Target, a DUF3368 domain-containing protein from Spirochaetota: MKKAVINASPIISLCKIGVENILFELFEKVFITDEVIGEIDSKPGRMSNFIKDSIAIGKLKKYSVAKKSMIDDLYGKMHKGELSVVIAGLELQADYVIIDEIAARNFAESLSLNPIGTIGLLRIAKKKGLIQSVKPFLMELREKGMWLSKQIIEKIIK

Starting design, an 86-residue minibinder: NLIEKYKKAIKEAAKNIKDIKKLLRMLAKRAIKTDNEVLEELFVFAIKLWFESEEKYRKSKKYKKFYIKYEEWEVYRFEKLEEEEQ

Computed backbone of the complex, before any changes:
Amino acid sequence: MKKAVINASPIISLCKIGVENILFELFEKVFITDEVIGEIDSKPGRMSNFIKDSIAIGKLKKYSVAKKSMIDDLYGKMHKGELSVVIAGLELQADYVIIDEIAARNFAESLSLNPIGTIGLLRIAKKKGLIQSVKPFLMELREKGMWLSKQIIEKIIK
Amino acid sequence: NLIEKYKKAIKEAAKNIKDIKKLLRMLAKRAIKTDNEVLEELFVFAIKLWFESEEKYRKSKKYKKFYIKYEEWEVYRFEKLEEEEQ
Repeated sequence: MKKAVINASPIISLCKIGVENILFELFEKVFITDEVIGEIDSKPGRMSNFIKDSIAIGKLKKYSVAKKSMIDDLYGKMHKGELSVVIAGLELQADYVIIDEIAARNFAESLSLNPIGTIGLLRIAKKKGLIQSVKPFLMELREKGMWLSKQIIEKIIK
Repeated sequence: NLIEKYKKAIKEAAKNIKDIKKLLRMLAKRAIKTDNEVLEELFVFAIKLWFESEEKYRKSKKYKKFYIKYEEWEVYRFEKLEEEEQ
């Protein structure tokens, strides 16, 4: 069954457009690192409550990275949250790492992990019938500050 | 010394993105499974060099084409991994 480790940006994006529940339809186990929790908890509100509630009912699994020293040594090259997701992915032998930032996705790919972003999750959710269309959600994300390339917008709209 | 010898070899591998990826994967397997400080140091060093190479690649014209293909590849990969699990 599918294990995933999720970064902050995909959780934030899915919560902003109200489809965070697709995570628990697509993956059997979703892990979140201490570092990612710390990033989200710095801004209390709906997303912080979603994480706390999801951990309490066992839908999100809190994970403490064993190789924390590697994260500290690499800080400055990449955000600690992203580093923690990739290192946790290696330690857990995760099937997926859910990351939006391109350099972090390339890092995961270079380590033979399977990265997927928010757009990819929405496209898979549509193909599985969990949502009817990707386009309205992408436009809402763009309105709420997510950068989308012109080529991706044109491809998705058409 | 021995660490510096290994770092020199890693620098040579970092001249090519495929070579540094291969080295990263080998180091990851060993550094994650053990409490060997030398392996961890070499793995961190290789990651730092990979970031430098990836940054240069990301600024190139080839990166824009790769990024669009990457979004398509994610969905394809997800579906293929599901099929193999069944």

Binder helices 2 and 3 covered a largely hydrophobic target patch around Met70, Leu74, Phe107 and Leu111. Helix 4 ran past target Ile102 toward Ile124 and Tyr96, its glutamates pairing with Arg105, Lys127, Lys128 and Lys155. All structures and binding outcomes here were computed, not measured. The starting design served as the first lead.

Design 1, Ala28Leu + Glu71Tyr, had weaker predicted binding than the current lead. Leu28 pressed against target Leu90 and Leu111, which alanine had only grazed. Tyr71 reached target Ile119 and Ile152 but gave up the salt bridge to Arg105. Binder Arg25 also lost nearby packing, so the added bulk may have disturbed existing contacts.

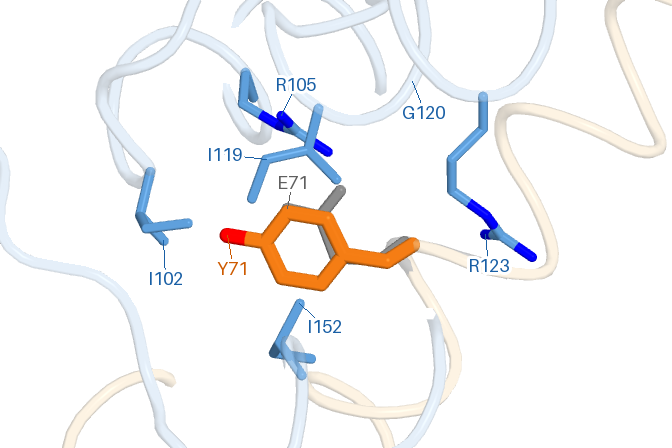
Glu71Tyr near target Arg105, Ile119 and Ile152, with the old side chain gray, the new one orange and target residues blue. Dashes in these pictures mark polar contacts in a single prediction; the text counts only contacts that most of the models share.

Design 2, Glu40Leu + Tyr63Leu, left predicted affinity about the same. Leu40 still lay against target Lys67 and Met70, without the salt bridge to Lys67, while Leu63 nearly lost touch with target Ile102. New salt bridges from binder Lys21 and Arg25 to target Glu109 may have compensated.

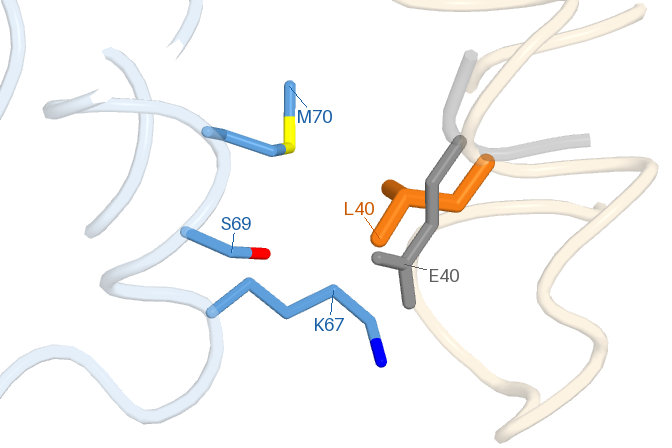
Glu40Leu beside target Lys67 and Met70.

Design 3, Glu40Arg + Glu82Ala, was computed to be neutral. The charge reversal on helix 3 switched the salt bridge from target Lys67 to Asp73, suggesting that this spot could accommodate either charge. Ala82 gave up contact with target Lys2 and Lys128 at no evident net cost.

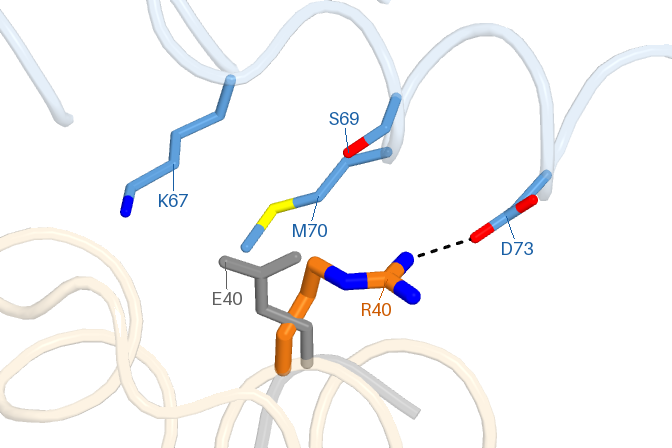
Glu40Arg among target Lys67, Met70 and Asp73.

With Ala28Met + Tyr63Phe in design 4, predicted affinity fell. Met28 leaned into target Leu90 and Leu111, and Phe63 kept target Ile102 while adding Asn106. These gains did not explain the fall. As in design 1, position 28 had grown, hinting at limited room, though neither design isolated that substitution.

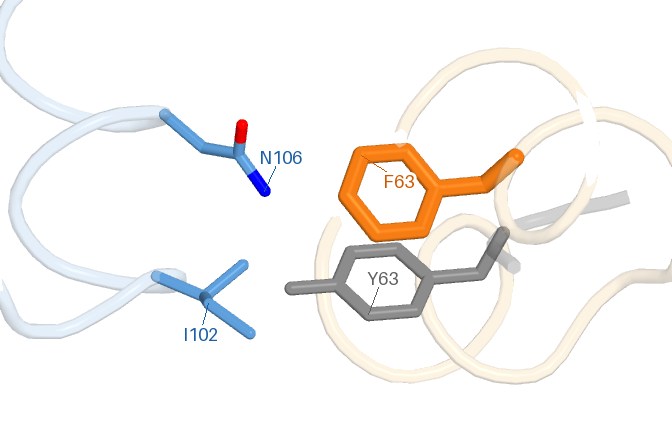
Tyr63Phe next to target Ile102 and Asn106.

Design 5, Phe51Ile + Arg77Asn, made no appreciable difference to predicted binding. Isoleucine retained the ring's contacts with target Lys77 and Met78. The short Asn77 lost the salt bridge to target Glu109 and the hydrogen bond to the Pro115 backbone, but binder Lys21 and Arg25 took over pairing with Glu109.

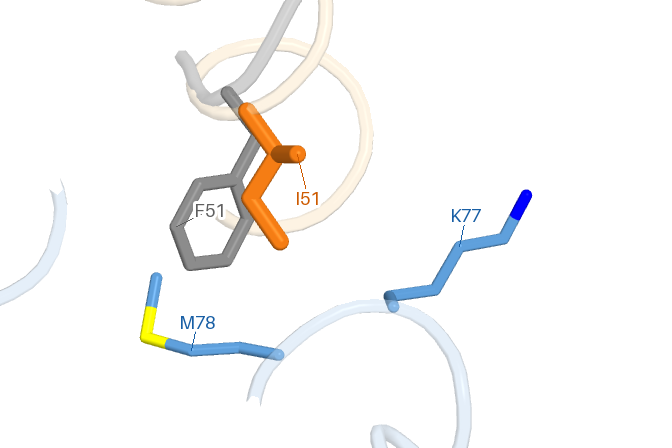
Phe51Ile against target Lys77 and Met78.

Design 6, Leu24Ile + Phe43Leu, was computed to be strongly unfavorable. Ile24 made firmer contact with target Leu111, but Leu43 touched only Met70, whereas phenylalanine had spanned Met70 and Leu111. Backbone hydrogen bonds from binder Ala31 and Thr34 to target Lys67 also disappeared. Losing the ring, or placing a beta-branched residue in helix 2, could have unsettled this patch.

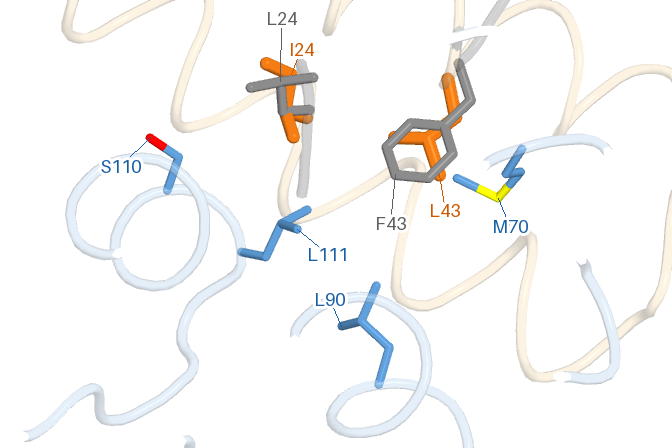
Phe43Leu and Leu24Ile near target Met70, Leu90 and Leu111.

For design 7, Phe51Ile + Glu85Asp, predicted affinity held steady. Ile51 again rested on target Lys77 and Met78, so an aromatic ring seemed unnecessary there. Near the binder's C-terminus, Asp85 exchanged a hydrogen bond to the backbone of target Met1 for a salt bridge with Lys2.

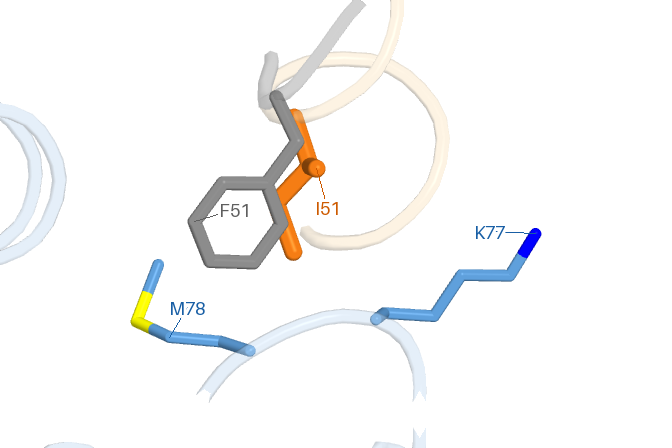
Phe51Ile alongside target Lys77 and Met78.

Design 8, Glu40Met + Glu85Leu, matched the current lead in predicted binding. Met40 preserved packing with target Lys67 and Met70 without the charge pair. Leu85 left target Met1 to lie against Lys2, with a backbone hydrogen bond to Lys128. Neither glutamate appeared essential.

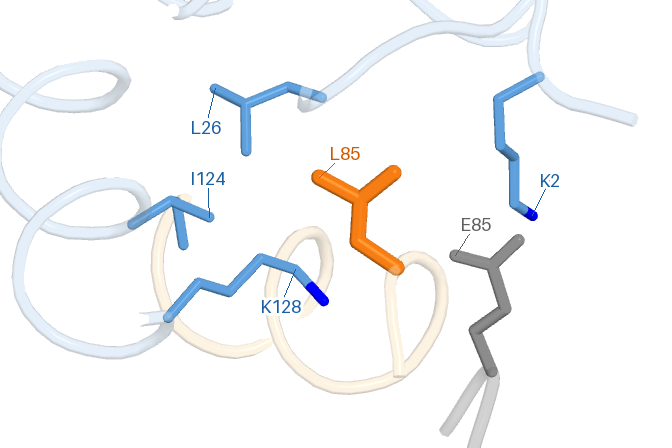
Glu85Leu near target Lys2 and Lys128, with the old binder laid onto the new pose.

In design 9, Leu24Met + Glu72Asp, predicted affinity rose. Flexible, unbranched Met24 settled against target Leu111, which leucine had barely reached. Asp72 kept the salt bridge to target Lys155 and added one to Arg123. Either substitution could have contributed, and since Ile24 had also reached Leu111, that contact alone was no guarantee. Both were carried forward in the new lead.

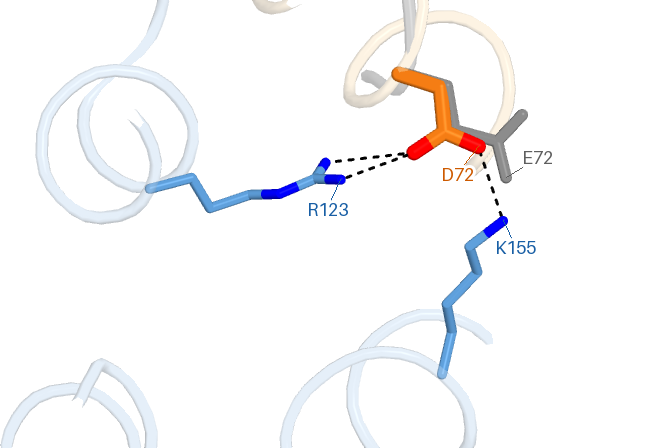
Glu72Asp with target Arg123 and Lys155.

Design 10, Trp50Met + Phe66Glu, gave weaker predicted binding than the current lead. Tryptophan had covered target Asn106, Phe107 and Ser110, while methionine reached only Phe107. Position 66 had no stable target contact before or after. The reduced coverage was a plausible cause, although Glu66 might have affected the binder's own structure.

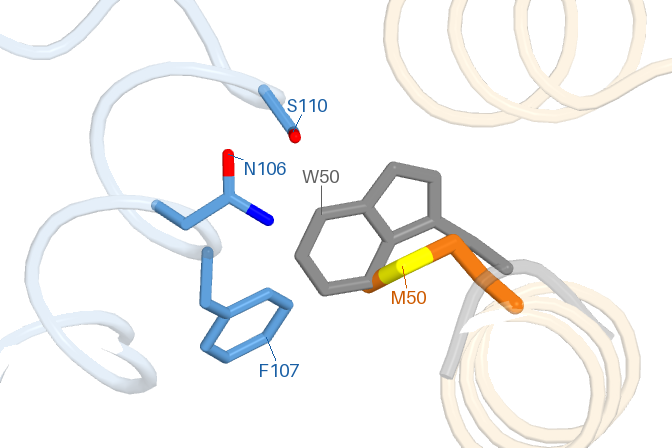
Trp50Met facing target Asn106, Phe107 and Ser110.

Design 11, Glu54Ser + Glu74Phe, was computed to be unfavorable. Ser54 lost the hydrogen bond and packing with target Asn106. Phe74 touched target Asn114 and Ile116 but could replace neither the salt bridge to Arg105 nor the hydrogen bond to the Gly117 backbone. Binder Arg77 also lost its pairing with target Glu109, so the cost may have been cumulative.

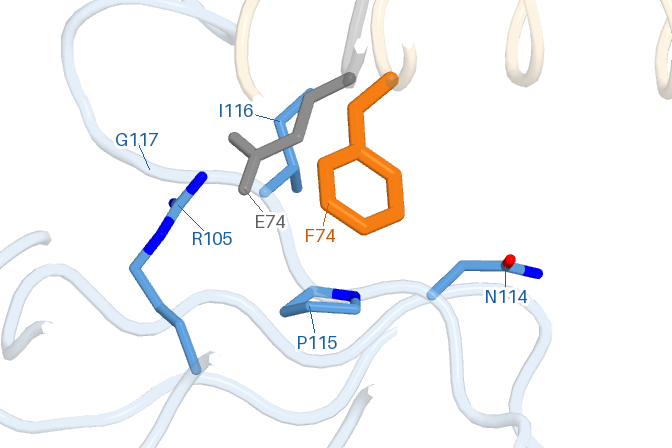
Glu74Phe near target Arg105, Asn114, Ile116 and Gly117.

Predicted affinity for design 12, Trp50Phe + Glu74Tyr, stayed about level. Phe50 retained target Phe107 and Ser110, though not Asn106. Tyr74 touched only target Pro115, losing the same polar bonds as Phe74. Their loss was evidently tolerable in this combination and could not by itself explain design 11.

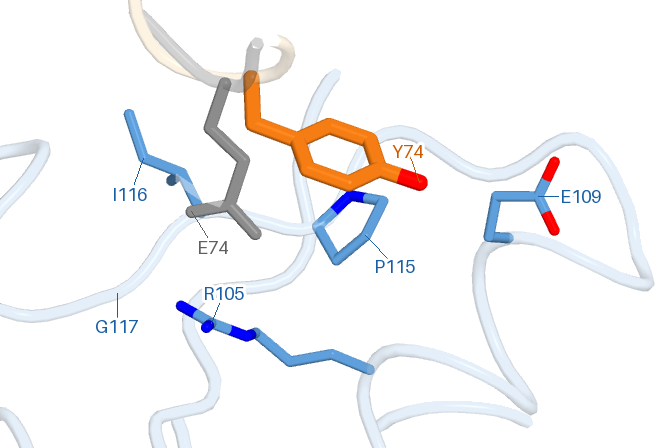
Glu74Tyr near target Arg105, Pro115 and Gly117.

Design 13, Glu54Gln + Phe66Tyr, left predicted binding essentially unchanged. Gln54, like serine, let go of target Asn106, suggesting that this hydrogen bond was also dispensable. Tyr66 remained out of steady contact with the target, as phenylalanine had been.

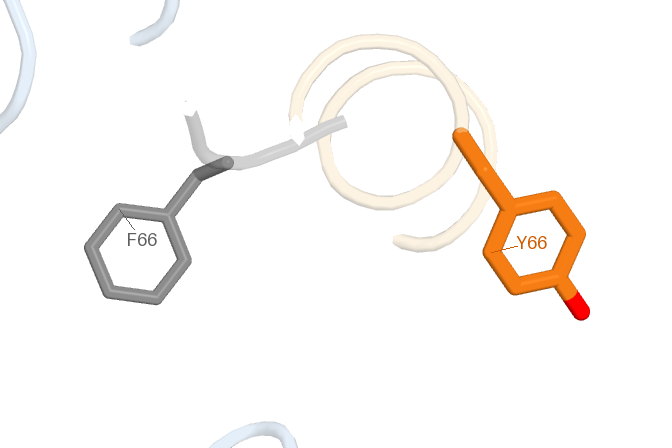
Phe66Tyr, with the old binder laid onto the new pose and no target residue close enough to be drawn.

With Arg25Leu + Glu71Arg in design 14, predicted affinity dropped. Leu25 touched target Leu111 and Ser112 but could not reproduce arginine's hydrogen bonds to Ser112 and the backbone of Glu109 and Ser110. Arg71 kept contact with target Ile119 while putting a positive charge beside Arg105, its former salt-bridge partner. Lost hydrogen bonds and repulsion were both plausible causes.

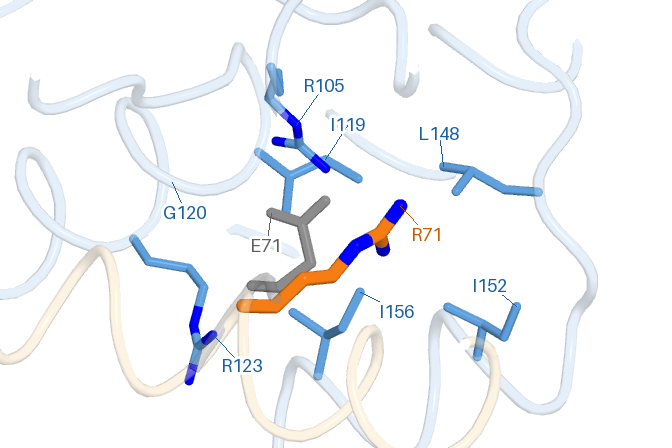
Glu71Arg near target Arg105, Ile119 and Arg123.

Design 15, Glu71Gly + Glu85Ile, was computed to be about neutral. Gly71 abandoned target Arg105 and only brushed Gln151, while Ile85 moved from target Met1 and Lys2 to Ile124. The binder shifted, bringing its Trp73 onto target Ile102 and its Val75 onto Gln151 and Ile152. The salt bridge at position 71 thus seemed replaceable, at least when the pose could adjust.

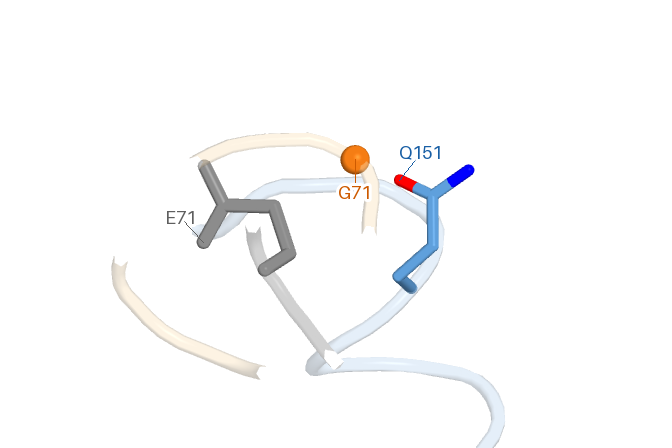
Glu71Gly near target Gln151, with the old binder laid onto the new pose.

Design 16, Trp50Phe + Tyr70Arg, had stronger predicted binding and became the lead. Phe50 covered target Asn106, Phe107 and Ser110 as tryptophan had, and neighboring binder residues Phe51 and Glu54 gained contact with target Leu83 and Ala103, respectively. Arg70 kept tyrosine's hydrogen bond to target Asn106, but lost Ile102 and sat near the like-charged Arg105. Closer seating of helix 3 may have helped, though the contacts did not clearly explain the gain or assign it to either substitution.

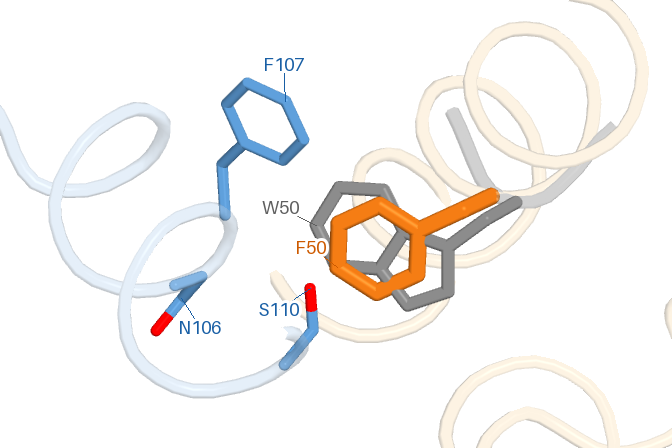
Trp50Phe against target Asn106, Phe107 and Ser110.

Design 16 was the best overall, carrying Leu24Met + Trp50Phe + Tyr70Arg + Glu72Asp. Its interface was modelled with confidence, and its predicted binding was far stronger than that of the starting design.

Final sequence: NLIEKYKKAIKEAAKNIKDIKKLMRMLAKRAIKTDNEVLEELFVFAIKLFFESEEKYRKSKKYKKFYIKREDWEVYRFEKLEEEEQ

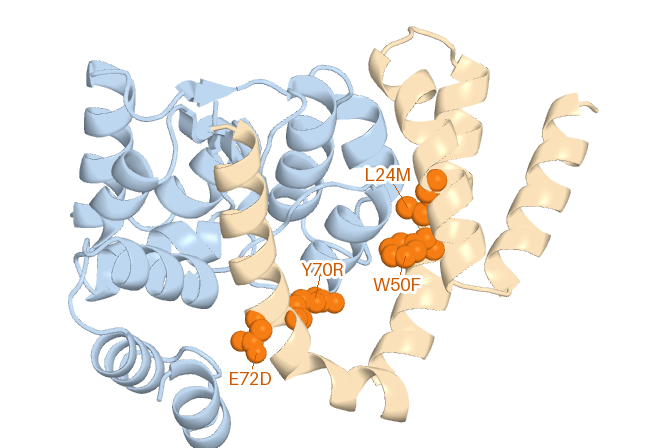
The whole final complex, with the target pale blue, the binder pale orange and side chains that differ from the start as orange spheres.

The predictions favored a binder that covered the target's Met70, Leu74, Phe107 and Leu111 patch with well-fitted hydrophobic side chains: methionine at binder position 24, phenylalanine at 43 and an aromatic ring at 50, supported by the untested Ile32, Val44 and Ile47. Beside these, they favored keeping Ala28 small and Arg25 available for hydrogen bonding around target Ser110. Along helix 4, the best design placed acids at 71, 72 and 74 toward target Arg105 and Arg123, though those at 71 and 74 were replaceable in some combinations. It also had Arg70 bonded to target Asn106, and the untested Phe78 against target Phe27, Tyr96 and Ile124. Binder positions 40 and 85 accepted charged or hydrophobic residues, and 51 accepted isoleucine.

Because substitutions always came in pairs, the cautions remained inferences. The predictions argued against Ile24 together with Leu43 above all, and also against bulk at 28, methionine at 50, leucine at 25, tyrosine or arginine at 71, and Ser54 together with Phe74.